The target was an endosialidase from Eubacteriales.

Target sequence: MSIMYRRIKMSVINDLINIESDSLDFGNYELATKTKKDGIEYKGDIYKIKTFNEITKLEKNGMFVYESVPGTTVHGFRSSEEDVSFIVEGTETSSITLELEPETDYKIHIDDIYVGKNKTNLGGKLSISVDLEPGREVKVDVRKAFD

Starting minibinder sequence: MESFRIGKFLIEVNKEVAAGYTPFNDPYIFVYEQIGPGEYKKLANLVADADSPDDPQVRLPEEEIDKKVREKAEAFVAKQQ

Co-folded model of the target and the binder:
Amino acid sequence: MSIMYRRIKMSVINDLINIESDSLDFGNYELATKTKKDGIEYKGDIYKIKTFNEITKLEKNGMFVYESVPGTTVHGFRSSEEDVSFIVEGTETSSITLELEPETDYKIHIDDIYVGKNKTNLGGKLSISVDLEPGREVKVDVRKAFD
Amino acid sequence: MESFRIGKFLIEVNKEVAAGYTPFNDPYIFVYEQIGPGEYKKLANLVADADSPDDPQVRLPEEEIDKKVREKAEAFVAKQQ
Repeated sequence: MSIMYRRIKMSVINDLINIESDSLDFGNYELATKTKKDGIEYKGDIYKIKTFNEITKLEKNGMFVYESVPGTTVHGFRSSEEDVSFIVEGTETSSITLELEPETDYKIHIDDIYVGKNKTNLGGKLSISVDLEPGREVKVDVRKAFD
Repeated sequence: MESFRIGKFLIEVNKEVAAGYTPFNDPYIFVYEQIGPGEYKKLANLVADADSPDDPQVRLPEEEIDKKVREKAEAFVAKQQ
């Protein structure tokens, strides 16, 4: 296990969303009231974030990308046609929903441990439960199964 | 869940509240293109912003949300030309 992919400063995103060289950081689960920011350009797409202690939501070009209940903070969010990966933190067990390819099998790894395979419906949404607690960062990797 | 059509496009609207008790749920708009009898291709999962422009903690009246949902679906479908 390499600690090098884990950031030393594991904090909420005070600017709600930050653009890194090849990823996005977003969300502030410490906020008491819902706060939003839109019009954020990254690699030709326009992003919108809504976040606080009860929910974190990310949209791309007016389309669903990520939702957590309750709120979370996400670091290193990367999405391609074949996979989605990120590091997430929050205060309690959280339901995370992702927009993926419809009717497609995905393998899920939590902290690099295979936890299962799920098939998306016609709408392409996949929900997972992630055990979170203060001070813990959890790595999530969801990738297409080519079996 | 409400559904309607714009030509060959099927629009399904889901207003489900994520936690069942939060006013922060935005309607999801699933846009499908009919490509044959009983055959559909997903084009998008759009999100309609249910927040009042004056206060993001205040949900718009449902009638206004319904109007935003239809307008967003119509705008998306128009771009599929």

Every structure and outcome here is a computed prediction about the interface, and none has been checked by experiment.

The starting design served as the first template, and the first mutant was D26S. In a binder loop, D26 formed salt bridges with the target's K50 and K57, close to the like-charged E59. The mutant underperformed badly in silico, and no reliable bound pose was found. Serine would have eased any repulsion from E59, but attraction to the lysines probably mattered much more.

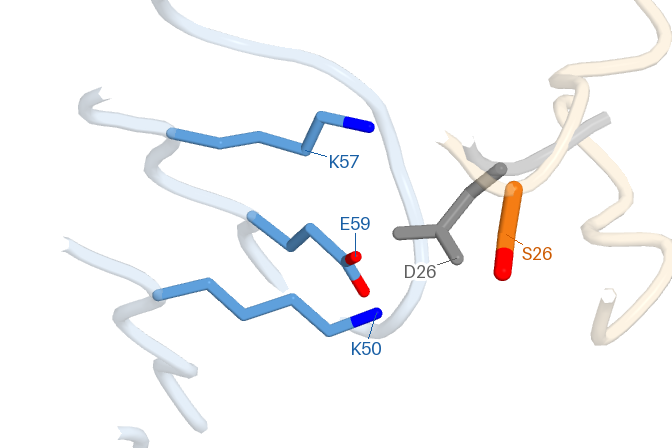
D26S near the target's K50, K57 and E59, with the old side chain in gray, the new one in orange and target residues in blue. Throughout, dashed lines are the polar contacts of just the one model drawn; the text follows the consensus of the predictions, so the two can differ.

D51Q changed another loop aspartate, which paired with the target's K34, K36 and K50. It was predicted to be very harmful, and the binder could not be placed with confidence. Glutamine can form hydrogen bonds, but it is longer and uncharged, and so was likely a poor match for this lysine cluster.

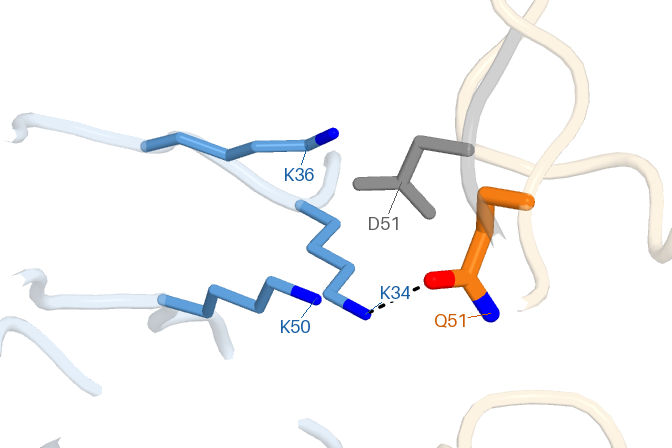
D51Q beside the target's K34, K36 and K50.

K42G removed a side chain from the binder's fourth strand. The lysine had formed a salt bridge with the target's E99, rested against P102 and G123, and hydrogen-bonded to the G123 backbone. The mutation was predicted to be harmless, though it offered no gain and was not kept. Glycine only grazed the target's P102 and L122, and the binder's F30 lost contact with the target's G123. A well-connected residue can apparently be dispensable.

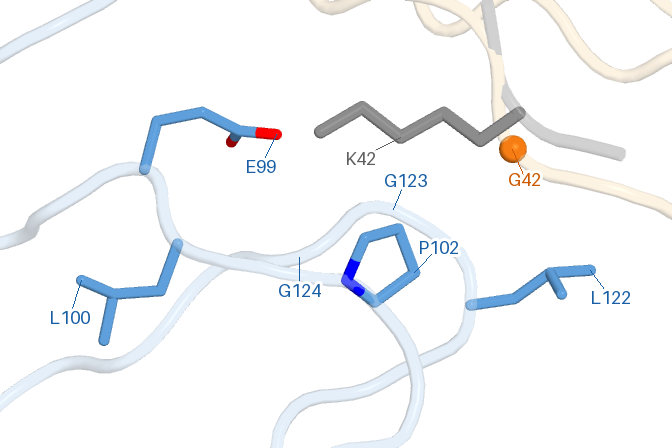
K42G with the target's E99, P102, L122 and G123.

F24H altered a binder loop where phenylalanine lay against the target's F52 and E54. This mutant outperformed the template in silico and replaced it. Histidine preserved that packing, extended it to the target's K34 and I55, and hydrogen-bonded to K34 and E54. A ring with polar nitrogens probably suited this partly charged, partly hydrophobic patch better than a plain hydrocarbon ring.

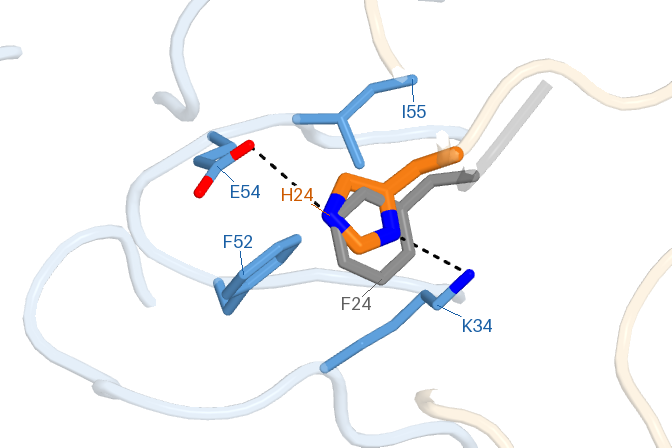
F24H among the target's K34, F52, E54 and I55.

With H24 in place, D26M revisited the aspartate that bridged to the target's K50 and K57. The predicted harm was severe, and no dependable pose emerged. Since neither a small polar residue nor a long hydrophobic one could stand in for D26, its negative charge was the likely requirement.

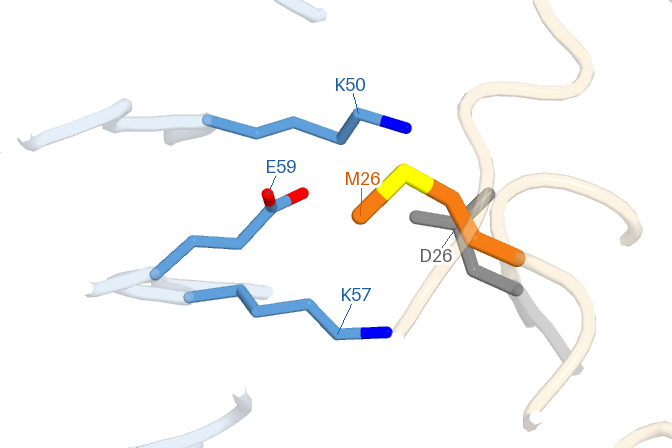
D26M near the target's K50, K57 and E59.

A18G/Y32H changed a loop alanine that brushed the target's T97 and S127, along with a third-strand tyrosine that leaned on the target's L122. The pair underperformed in silico. G18 had no lasting contact, H32 still met L122, and the binder's N45 gained packing against the target's E99. A looser loop or a less hydrophobic ring could have been responsible, but neither mutation was tried alone.

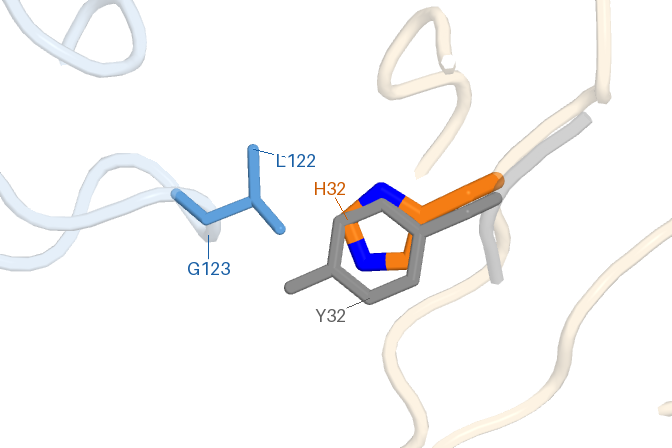
Y32H beside the target's L122 and G123.

P23Y replaced a loop proline that had no persistent contact with the target. In silico the mutant was about level with the template, which was retained. Tyrosine found no steady partner either. Elsewhere, the binder's Y21 settled against the target's V69, while the binder's N45 lost its hydrogen bond to the target's E99. Position 23 seemed to contribute little to the interface.

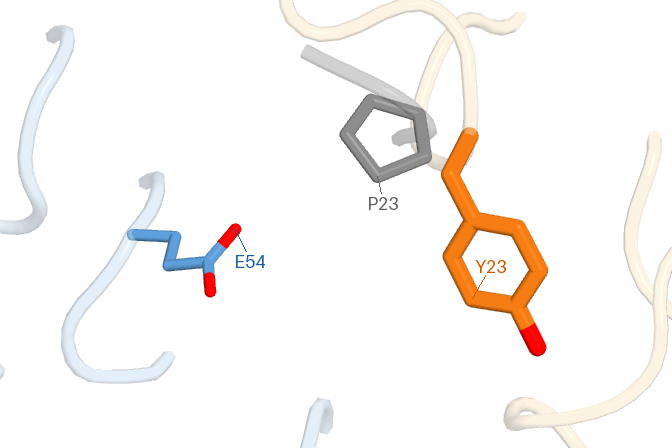
P23Y shown with the target's E54.

Y28F took the hydroxyl off a tyrosine in the binder's third strand, which packed against the target's F64 and K125 and hydrogen-bonded to E67. The mutation was predicted to be harmful. The ring kept its packing, but the E67 bond vanished, and the binder's N45 no longer packed against F64. This suggested that position 28 needed a polar interaction with the target.

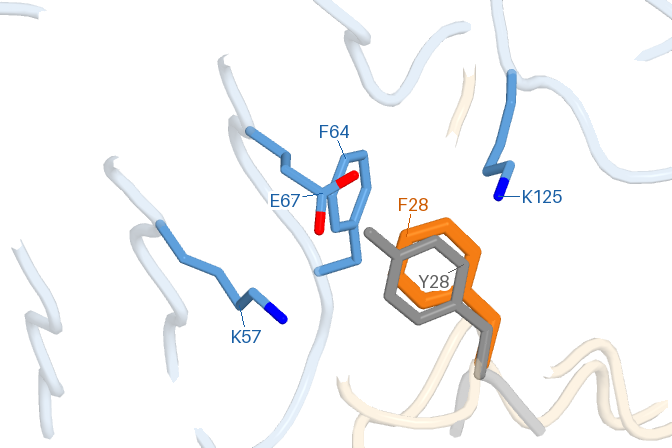
Y28F among the target's K57, F64, E67 and K125.

Y28D exchanged the same tyrosine, with its contacts to the target's F64, E67 and K125, for a short acid. It outperformed the template in silico, and the template now became F24H/Y28D. Aspartate gave up the ring's packing and the E67 bond for a salt bridge with K125. The binder's N45 switched its hydrogen bond from the target's E99 to K125, and the binder's V47 reached the target's K57. Pairing with K125 was apparently worth more than aromatic bulk.

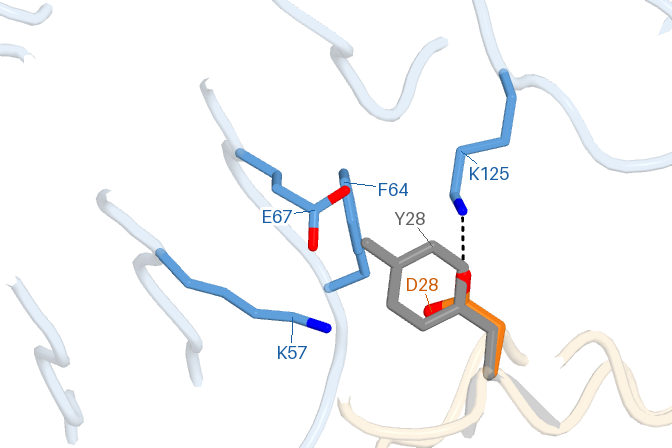
Y28D among the target's K57, F64, E67 and K125.

D28G/D51E altered both the aspartate paired with the target's K125 and the one paired with its K34, K36 and K50. In silico this mutant underperformed by a wide margin. E51 kept the salt bridges and added packing on K50, whereas G28 had no stable contact. The binder's N45 also lost its bond to K125 and its packing against the target's F64. Losing the network around D28 is a plausible cause, although a cost from the longer glutamate cannot be excluded.

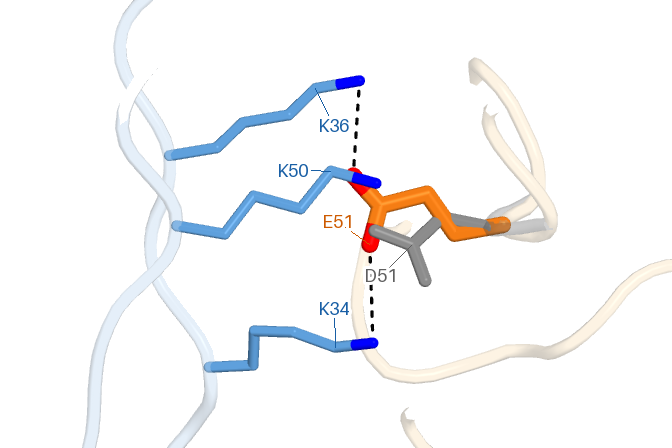
D51E beside the target's K34, K36 and K50.

V17A shortened a loop valine that sat against the target's E67 and V69. It was predicted to be neutral, and the template stayed as it was. Alanine only skimmed those residues, but the binder's A19 came to rest on V69, perhaps making up the difference.

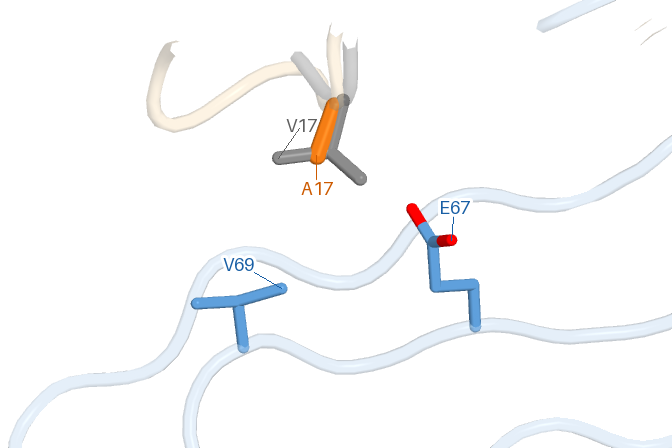
V17A next to the target's E67 and V69.

H24Q replaced the histidine that hydrogen-bonded to the target's K34 and E54 and packed against them, F52 and I55. The mutant roughly matched the template in silico, so H24 remained. Glutamine preserved the hydrogen bonds and the packing on F52 and I55, which implied that polar groups at the right reach mattered more here than a ring.

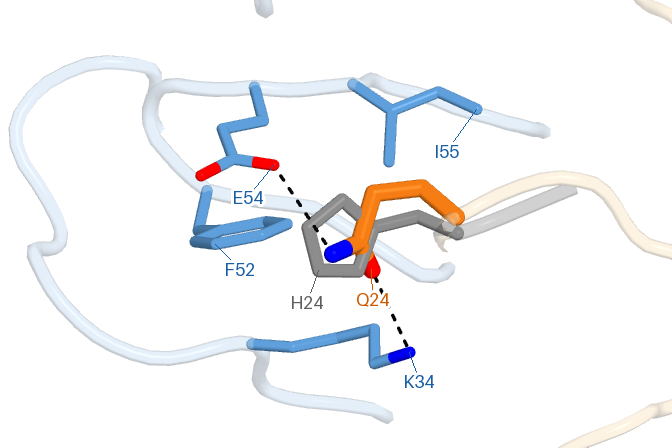
H24Q among the target's K34, F52, E54 and I55.

Y32V/Q57W shrank the strand tyrosine lying on the target's L122 and G123. It also enlarged a loop glutamine that touched the target's T33 and K34 and hydrogen-bonded to the K34 backbone. Together the mutations were predicted to be highly harmful, leaving no trustworthy pose. Valine may have fallen short of L122, or tryptophan may have crowded the target's loop, but the effects could not be separated.

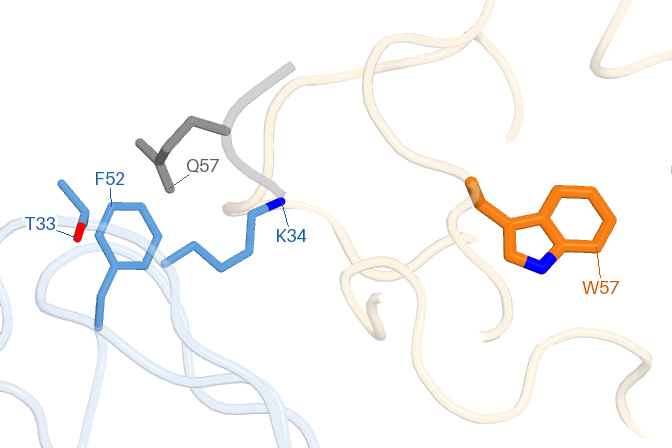
Q57W, with the mutant overlaid on the template's pose, near the target's T33, K34 and F52.

N25A trimmed a loop asparagine that made only glancing contact with the target's K57 and E67. The prediction was essentially unchanged, and the mutant was not adopted. Alanine had no steady contact, while the binder's N45 gained packing against the target's E99. The amide at position 25 had probably been doing little.

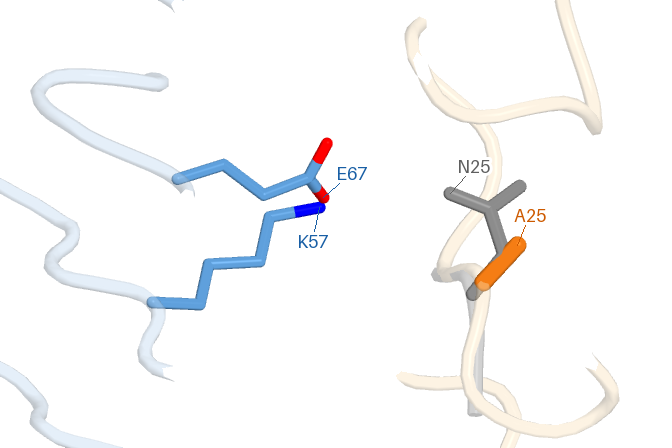
N25A near the target's K57 and E67.

D49Y put an aromatic ring in place of the loop aspartate that formed salt bridges with the target's K36, K48 and K50. The mutant underperformed in silico. Tyrosine packed along those lysines and the target's E59, to which it also hydrogen-bonded, while the binder's V47 lost touch with E59. The new contacts apparently did not repay the loss of charge pairing.

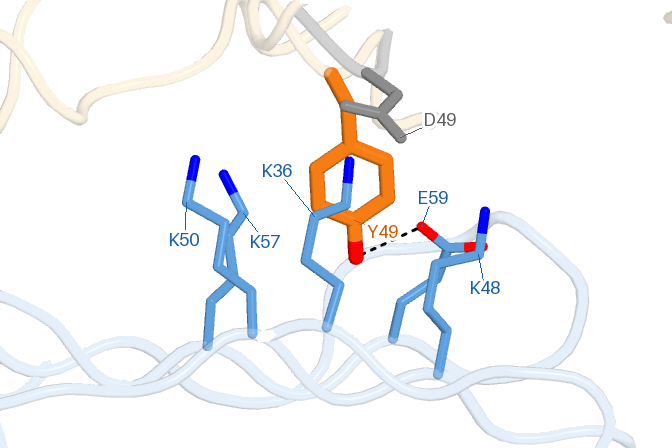
D49Y with the target's K36, K48, K50, K57 and E59.

V17A/N25A combined two loop mutations, removing the valine that rested on the target's E67 and V69 and the asparagine that grazed its K57 and E67. The combination was predicted to be helpful and became the template. A17 lightly touched E67 and V69, A25 brushed the target's I55, and the binder's A19 packed against V69, as it had with V17A alone. These contacts do not explain why two individually neutral mutations helped together.

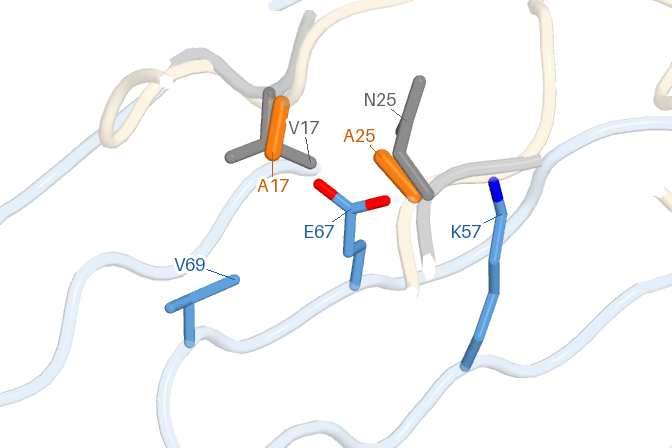
V17A/N25A with the target's K57, E67 and V69.

The best design overall was V17A/F24H/N25A/Y28D, which far outperformed the starting design in silico.

Final sequence: MESFRIGKFLIEVNKEAAAGYTPHADPDIFVYEQIGPGEYKKLANLVADADSPDDPQVRLPEEEIDKKVREKAEAFVAKQQ

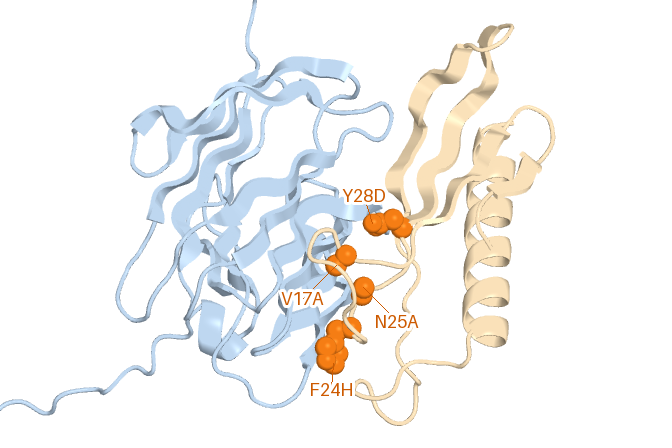
The whole final complex, with the target in pale blue, the binder in pale orange and side chains that differ from the start as orange spheres.

Above all, the predictions favored a binder that met the target's lysines with acids: D26 near K50 and K57, D49 and D51 at the cluster of K34, K36, K48 and K50, and D28 at K125. At binder position 24 they favored histidine or glutamine, able to hydrogen-bond to the target's K34 and E54 while packing against F52 and I55. Alanines at binder positions 17 and 25 were predicted to help only as a pair.

The best model also retained backbone hydrogen bonds from the binder's N45 and V47 to the target's F64 and G62, with the binder's A44 and L46 against the target's M63, although no mutant probed these positions. Binder positions 23 and 42 tolerated the substitutions tried.

The predictions argued against uncharged replacements for the binder's D26, D49 or D51, and against a purely hydrophobic ring at position 28. They also suggested keeping the binder's Y32 and Q57, though less firmly, because those residues were changed only in double mutants.